The target is a lipoyl domain-containing protein from Actinomadura.

Target sequence: MESALVPLVVPQLGTAMDEVAVSRWLVQVGDAVRRGDPVVEIEAAKATSELEAPVDGVVTAIHVAEDAEIEVGQLLAEFEDRS

Starting antibody Fv, numbered sequentially along each chain: VH: QVQLPESGPRLVKPSETLSLTCSVSGESISSAHYAWTWIRQHPGKGLEWIGNIFFDEVTFYSPSLKTRLTISIDTSKNQFYLRLNSATAADTAVYYCARLRFIRRSSSGIGTKMDVWGQGTTVTVSS VL: DIVMTQSPLSLPVTPGEPASISCRSSQSSSSLSLNDSVDWYLQKPGQSPQLLIYLDSKRASGVPDRFSGSGSGTYFTLKISRVEAEDVGVYYCMQSLNVQGTFGQGTKVEIK

Every structure and outcome here is a prediction, with no binding measurement behind it.

## Mutant 1

We begin with heavy p.Phe55Leu and p.Phe60Ile. Phe55 rests against target Arg35 and Pro54, while Phe60 covers target Val9, Val72 and Gly73.

Predicted affinity is far lower, and the starting design remains our reference. The mutant cannot be placed reliably on the target. Smaller aliphatic side chains may fail to cover what the flat rings do, though we cannot say which loss matters.

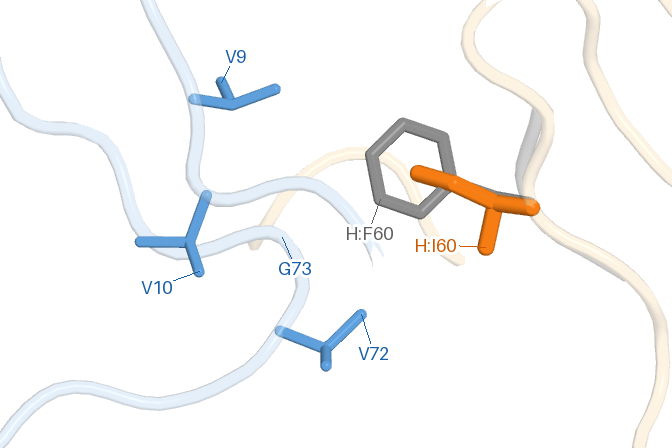
Heavy p.Phe60Ile, overlaid on the earlier pose near target Val9, Val10, Val72 and Gly73, with the old side chain gray, the new one orange and the target blue. These views use one predicted model apiece and draw its polar contacts as dashes; the text goes by what most predictions agree on, which may be fewer bonds.

## Mutant 2

Next come heavy p.Arg105Ala and light p.Asn98Leu. Arg105 has no lasting target contact, whereas Asn98 hydrogen-bonds to target Glu71 and lies against Gly73 and Gln74.

This pair ranks worse than the reference. Ala105 stays clear of the target, and Leu98 meets target Leu75 instead. Light Leu34 and Val99 pick up target His63 and Gly73, respectively. The lost hydrogen bond could be the cost, but so could the lost arginine.

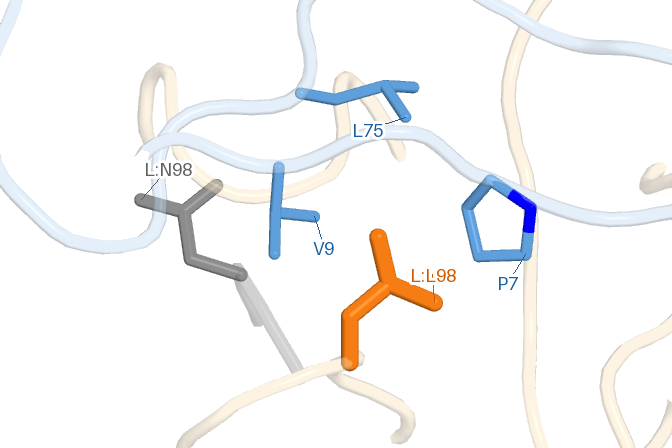
Light p.Asn98Leu near target Pro7, Val9 and Leu75, with the old binder overlaid on the new pose.

## Mutant 3

Now consider heavy p.Val58Ile and p.Ile103Val. Val58 sits against target Pro11, and Ile103 grazes target Glu2.

The mutant scores above the reference and takes its place. Ile58 only brushes Pro11, and Val103 is just within reach of target Leu5. Such faint contacts do not explain the gain, but both replacements carry forward.

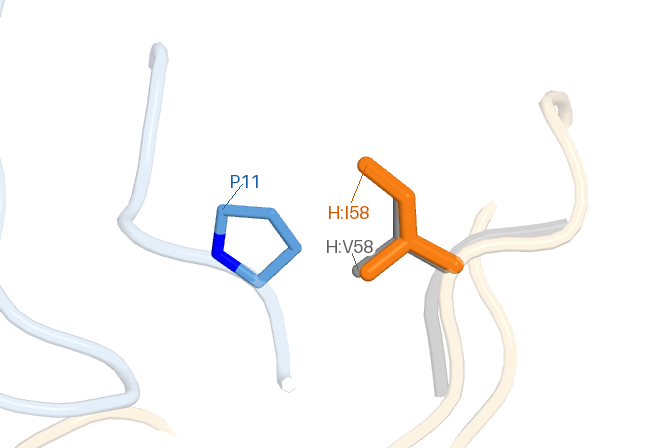
Heavy p.Val58Ile beside target Pro11.

## Mutant 4

Here we have heavy p.Ala32Thr and p.Arg101Tyr. Ala32 touches target Val6, and Arg101 forms a salt bridge with target Glu2.

The combination is computed to be unfavorable. Thr32 trades Val6 for target Val55 and a hydrogen bond to Asp81, while Tyr101 hardly reaches Glu2. Perhaps the new bond cannot repay the lost charge pairing.

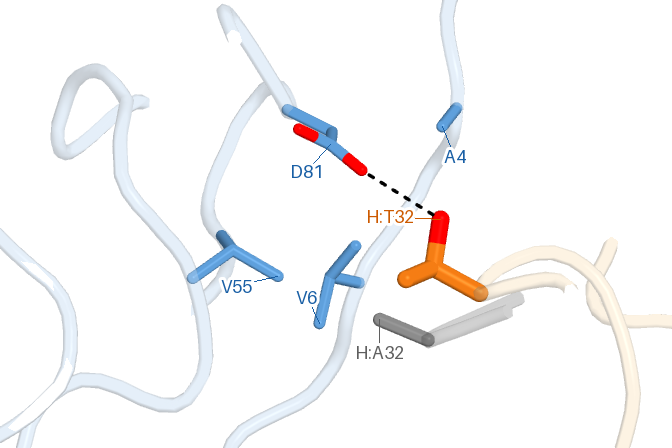
Heavy p.Ala32Thr among target Ala4, Val6, Val55 and Asp81.

## Mutant 5

This mutant joins heavy p.Phe55Leu to light p.Asn98Asp. In the reference, Phe55 leans on target Pro54, and Asn98 retains its hydrogen bond to target Glu71, alongside Gly73 and Gln74.

It ranks far worse, and no trustworthy pose emerges. Aspartate would bring a negative charge next to Glu71, which plausibly repels it. Yet both mutants carrying Leu55 lose a reliable pose, so the missing ring is also a suspect.

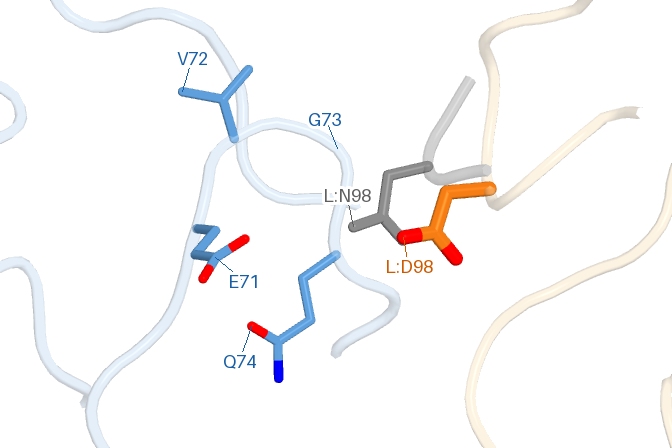
Light p.Asn98Asp with target Glu71, Val72, Gly73 and Gln74.

## Mutant 6

Light p.Asn35Ser changes a CDR-L1 residue with no persistent hold on the target.

The replacement is predicted to be harmless, with no gain, so the reference stays. Serine makes no lasting contact either. Elsewhere, heavy His33 gains a hydrogen bond to target Asp81 and light Gln100 loses one to the target Val72 backbone, changes that may offset each other.

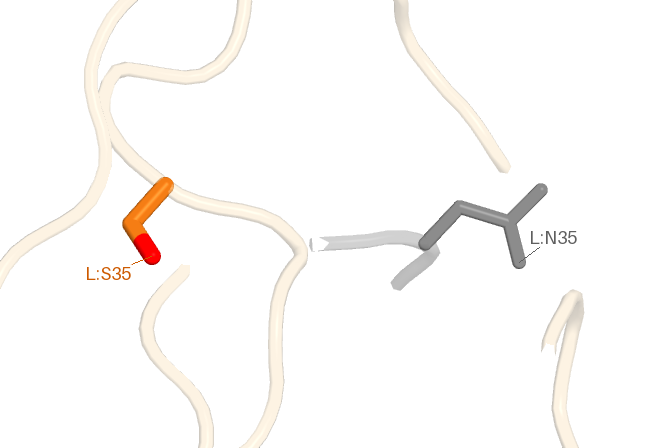
Light p.Asn35Ser, with the old binder overlaid on the new pose and no target residue near enough to draw.

## Mutant 7

We turn to heavy p.Asp56Arg and light p.Ser31Pro. Asp56 skims target Arg35, and Ser31 has no regular partner on the target.

Predicted affinity is lower. Arg56 forms a salt bridge with target Glu52, Pro31 stays out of contact, and the same exchange of hydrogen bonds at heavy His33 and light Gln100 recurs. The new bridge is evidently not enough: arginine may sit uneasily near Arg35, or proline may strain its loop.

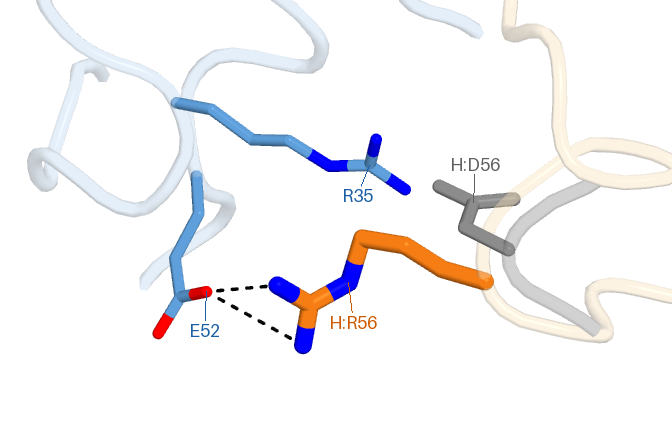
Heavy p.Asp56Arg with target Arg35 and Glu52.

## Mutant 8

Heavy p.His33Lys alters a CDR-H1 residue that lies against target Ala4.

The mutant scores far below the reference. Lysine still touches Ala4, while light Gln100 loses its bond to the target Val72 backbone. That bond also vanishes in the neutral sixth mutant, so the contacts leave this large drop unexplained.

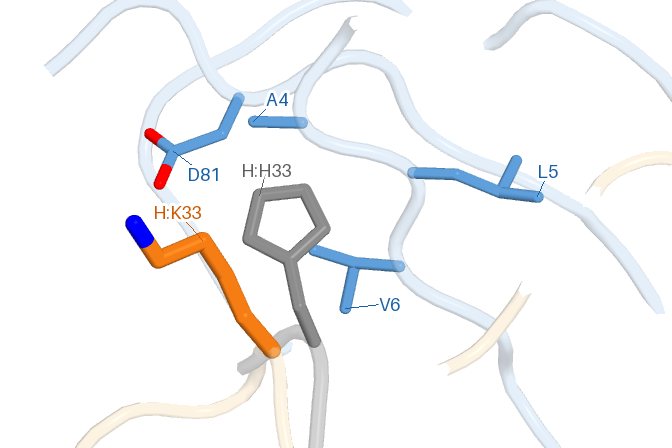
Heavy p.His33Lys among target Ala4, Leu5, Val6 and Asp81.

## Mutant 9

With heavy p.Arg101Lys we revisit the CDR-H3 arginine that pairs with target Glu2.

This replacement is predicted to be helpful, and the mutant becomes the reference. Lysine keeps the salt bridge, and heavy His33 gains a hydrogen bond to target Asp81. The slimmer side chain may supply the same charge with an easier fit.

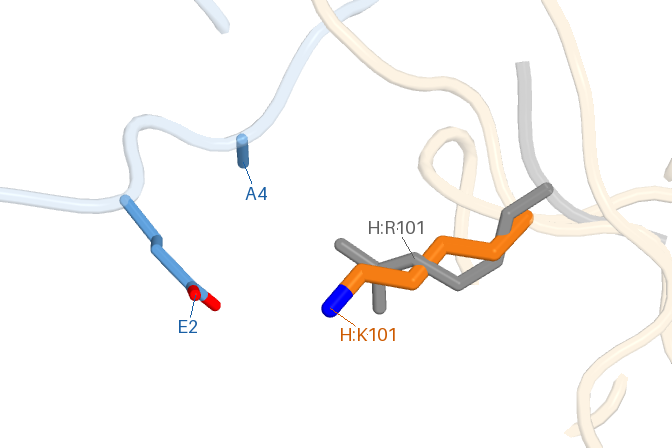
Heavy p.Arg101Lys beside target Glu2 and Ala4.

## Mutant 10

Next are heavy p.Lys101Asn and p.Arg104His. Lys101 pairs with target Glu2, while Arg104 lies along target Leu5 and forms a salt bridge with Glu78.

Predicted affinity is much lower. Asn101 loses touch with the target, and His104 keeps Leu5 but offers Glu78 only a hydrogen bond. Heavy Phe54 and Phe60 also slip off target Val9 and Pro11, respectively. Removing positive charges that face an acidic surface is the likely cause, though their shares cannot be separated.

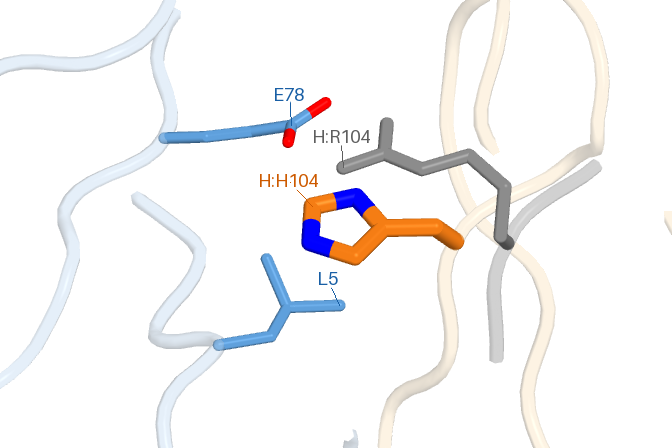
Heavy p.Arg104His with target Leu5 and Glu78.

## Mutant 11

Now we pair heavy p.Phe102Trp with light p.Ser31Tyr. Phe102 rests on target Pro7, and Ser31 just reaches target Glu71.

The mutant scores level with the reference, which we keep. Trp102 covers both Pro7 and target Leu5, while Tyr31 remains marginal to Glu71. There seems to be room for larger rings, but no net reward.

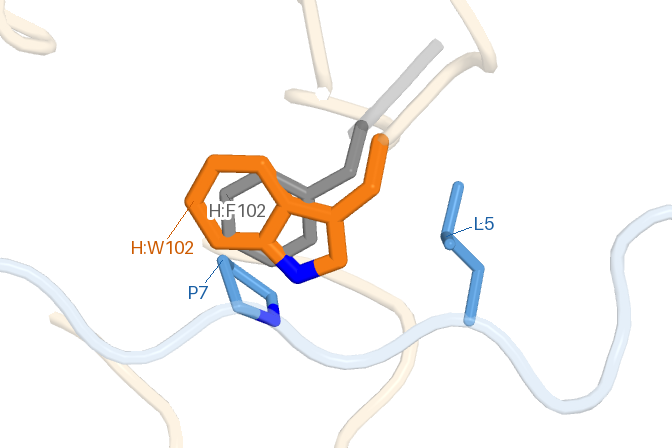
Heavy p.Phe102Trp against target Leu5 and Pro7.

## Mutant 12

Heavy p.Asp56Asn removes the charge from a residue that brushes target Arg35 and Pro54.

Predicted affinity is essentially unchanged, and the reference stands. Asparagine makes the same glancing contacts, suggesting that attraction to Arg35 contributes little.

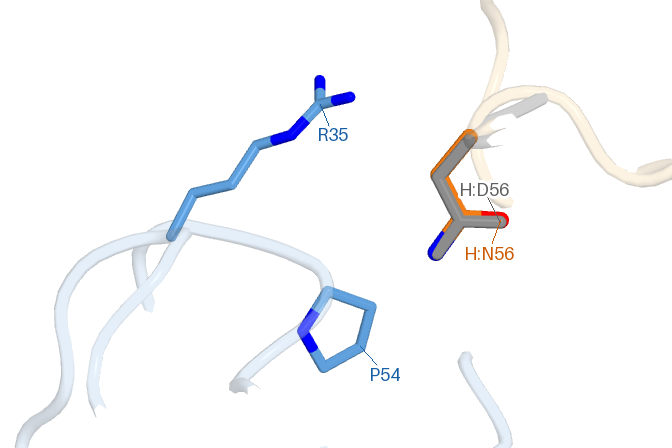
Heavy p.Asp56Asn near target Arg35 and Pro54.

## Mutant 13

This mutant combines heavy p.His33Lys and light p.Asn98Leu. His33 touches target Ala4 and hydrogen-bonds to Asp81. Asn98 bonds to target Glu71 and lies against Gly73 and Gln74.

The pair is computed to be favorable, giving us a new reference. Lys33 keeps only Ala4, while Leu98 nestles against Glu71, Gly73 and Gln74. Heavy Ile58 moves from target Pro11 to Val9, and heavy Phe102 adds target Leu5 and Leu75. Heavy Phe55 lets go of target Arg35, as heavy Arg104 does of Leu5.

Rearranged nonpolar packing may outweigh the lost hydrogen bonds. Notice that both replacements appear earlier in mutants that rank worse. Their effect seems to depend on context, perhaps on each other or on heavy Lys101.

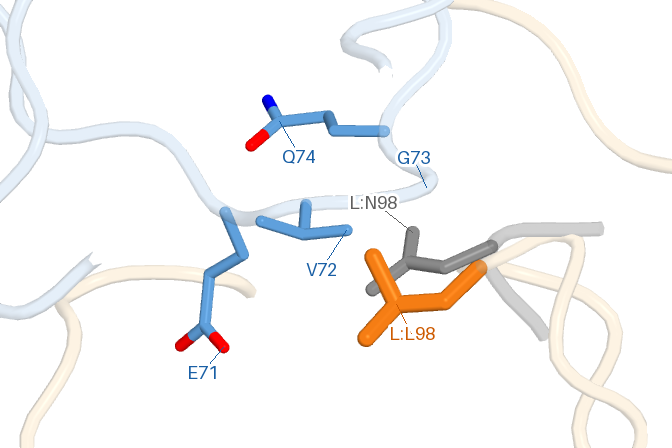
Light p.Asn98Leu beside target Glu71, Val72, Gly73 and Gln74.

## Mutant 14

Consider heavy p.Ile110Thr with light p.Leu97Ile. Ile110 fits among target Leu5, His63, Leu75 and Glu78, whereas Leu97 grazes target Gly73.

Together they are predicted to be harmful. Thr110 retains only Leu75, and Ile97 still just brushes Gly73. The likelier culprit is threonine, which seems too small and polar to fill this largely nonpolar site.

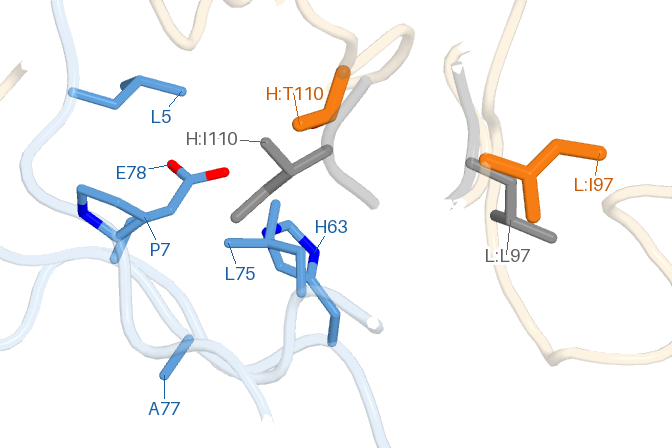
Heavy p.Ile110Thr and light p.Leu97Ile with target Leu5, Pro7, His63, Leu75, Ala77 and Glu78.

## Mutant 15

Here the replacements are heavy p.Lys33Ile and p.Lys113Tyr. Lys33 contacts target Ala4, and Lys113 forms a salt bridge with target Glu2.

The mutant ranks far worse. Ile33 touches target Ala4, Val6 and Asp81, but Tyr113 has no stable contact, and the pose shifts. Despite some new contacts elsewhere, heavy Phe60 leaves target Val10 and Pro11, and heavy Phe102 leaves target Leu75. Losing the charge anchor, or wedging in a branched side chain, may pull these rings out of place.

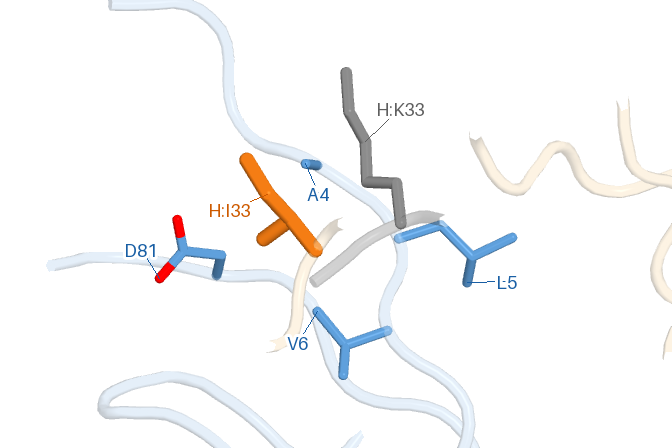
Heavy p.Lys33Ile among target Ala4, Leu5, Val6 and Asp81.

## Mutant 16

We now take heavy p.Val103His and light p.Tyr54Gln. Val103 skims target Glu2 and Leu5, and Tyr54, in the framework, just reaches Glu2.

The pair is computed to be neutral and is not kept. His103 makes the same faint contacts, and Gln54 has no lasting one. Heavy Phe55 regains target Arg35, while light Leu32 loses target Glu71. Both replaced positions appear peripheral.

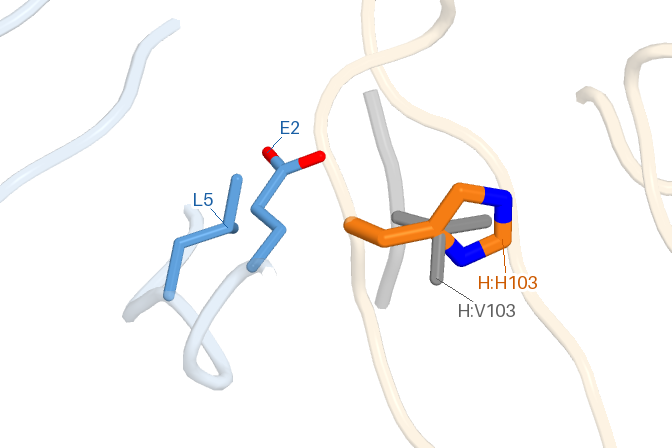
Heavy p.Val103His near target Glu2 and Leu5.

## What the predictions favor

The best design overall is mutant 13, which ranks far better than the start and has a confidently modelled interface. It carries heavy p.His33Lys, p.Val58Ile, p.Arg101Lys and p.Ile103Val, plus light p.Asn98Leu.

Final sequence: VH: QVQLPESGPRLVKPSETLSLTCSVSGESISSAKYAWTWIRQHPGKGLEWIGNIFFDEITFYSPSLKTRLTISIDTSKNQFYLRLNSATAADTAVYYCARLKFVRRSSSGIGTKMDVWGQGTTVTVSS VL: DIVMTQSPLSLPVTPGEPASISCRSSQSSSSLSLNDSVDWYLQKPGQSPQLLIYLDSKRASGVPDRFSGSGSGTYFTLKISRVEAEDVGVYYCMQSLLVQGTFGQGTKVEIK

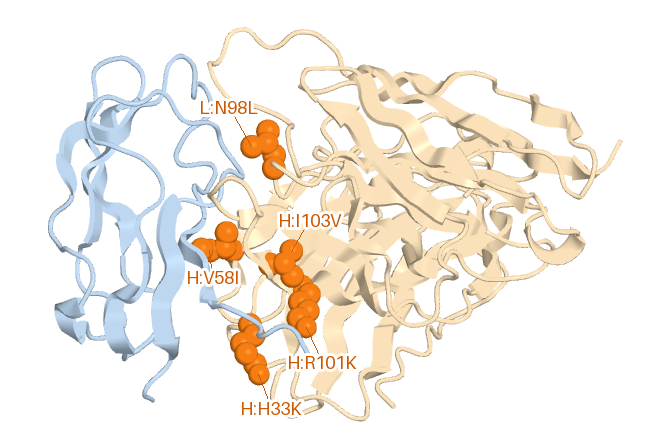
The final complex, with the target pale blue, the binder pale orange and side chains that differ from the start as orange spheres.

For this target, the predictions favor nonpolar packing backed by positive charge. Aromatic rings suit heavy 54 and 60, over the patch around target Val9, heavy 55, against Pro54, and heavy 102, over Leu5, Pro7 and Leu75. Heavy 110 appears to need a bulky hydrophobic side chain. Heavy Arg104 pairs with target Glu78 and heavy Lys113 with Glu2, while at nearby heavy 101 lysine is preferred to arginine.

The light chain holds target Glu71 through Gln74, with hydrogen bonds from Ser28, Ser30 and Gln100 and from the backbone of Val99. Light Leu98 adds packing there, but is favored only in the company of heavy Lys33 and Lys101.

The predictions argue against shrinking the rings at heavy 55 and 60, making heavy 110 small and polar, removing the positive charges facing Glu2 and Glu78, or placing an acid beside Glu71. Each of these warnings comes from paired replacements, so the blame on any single position remains an inference.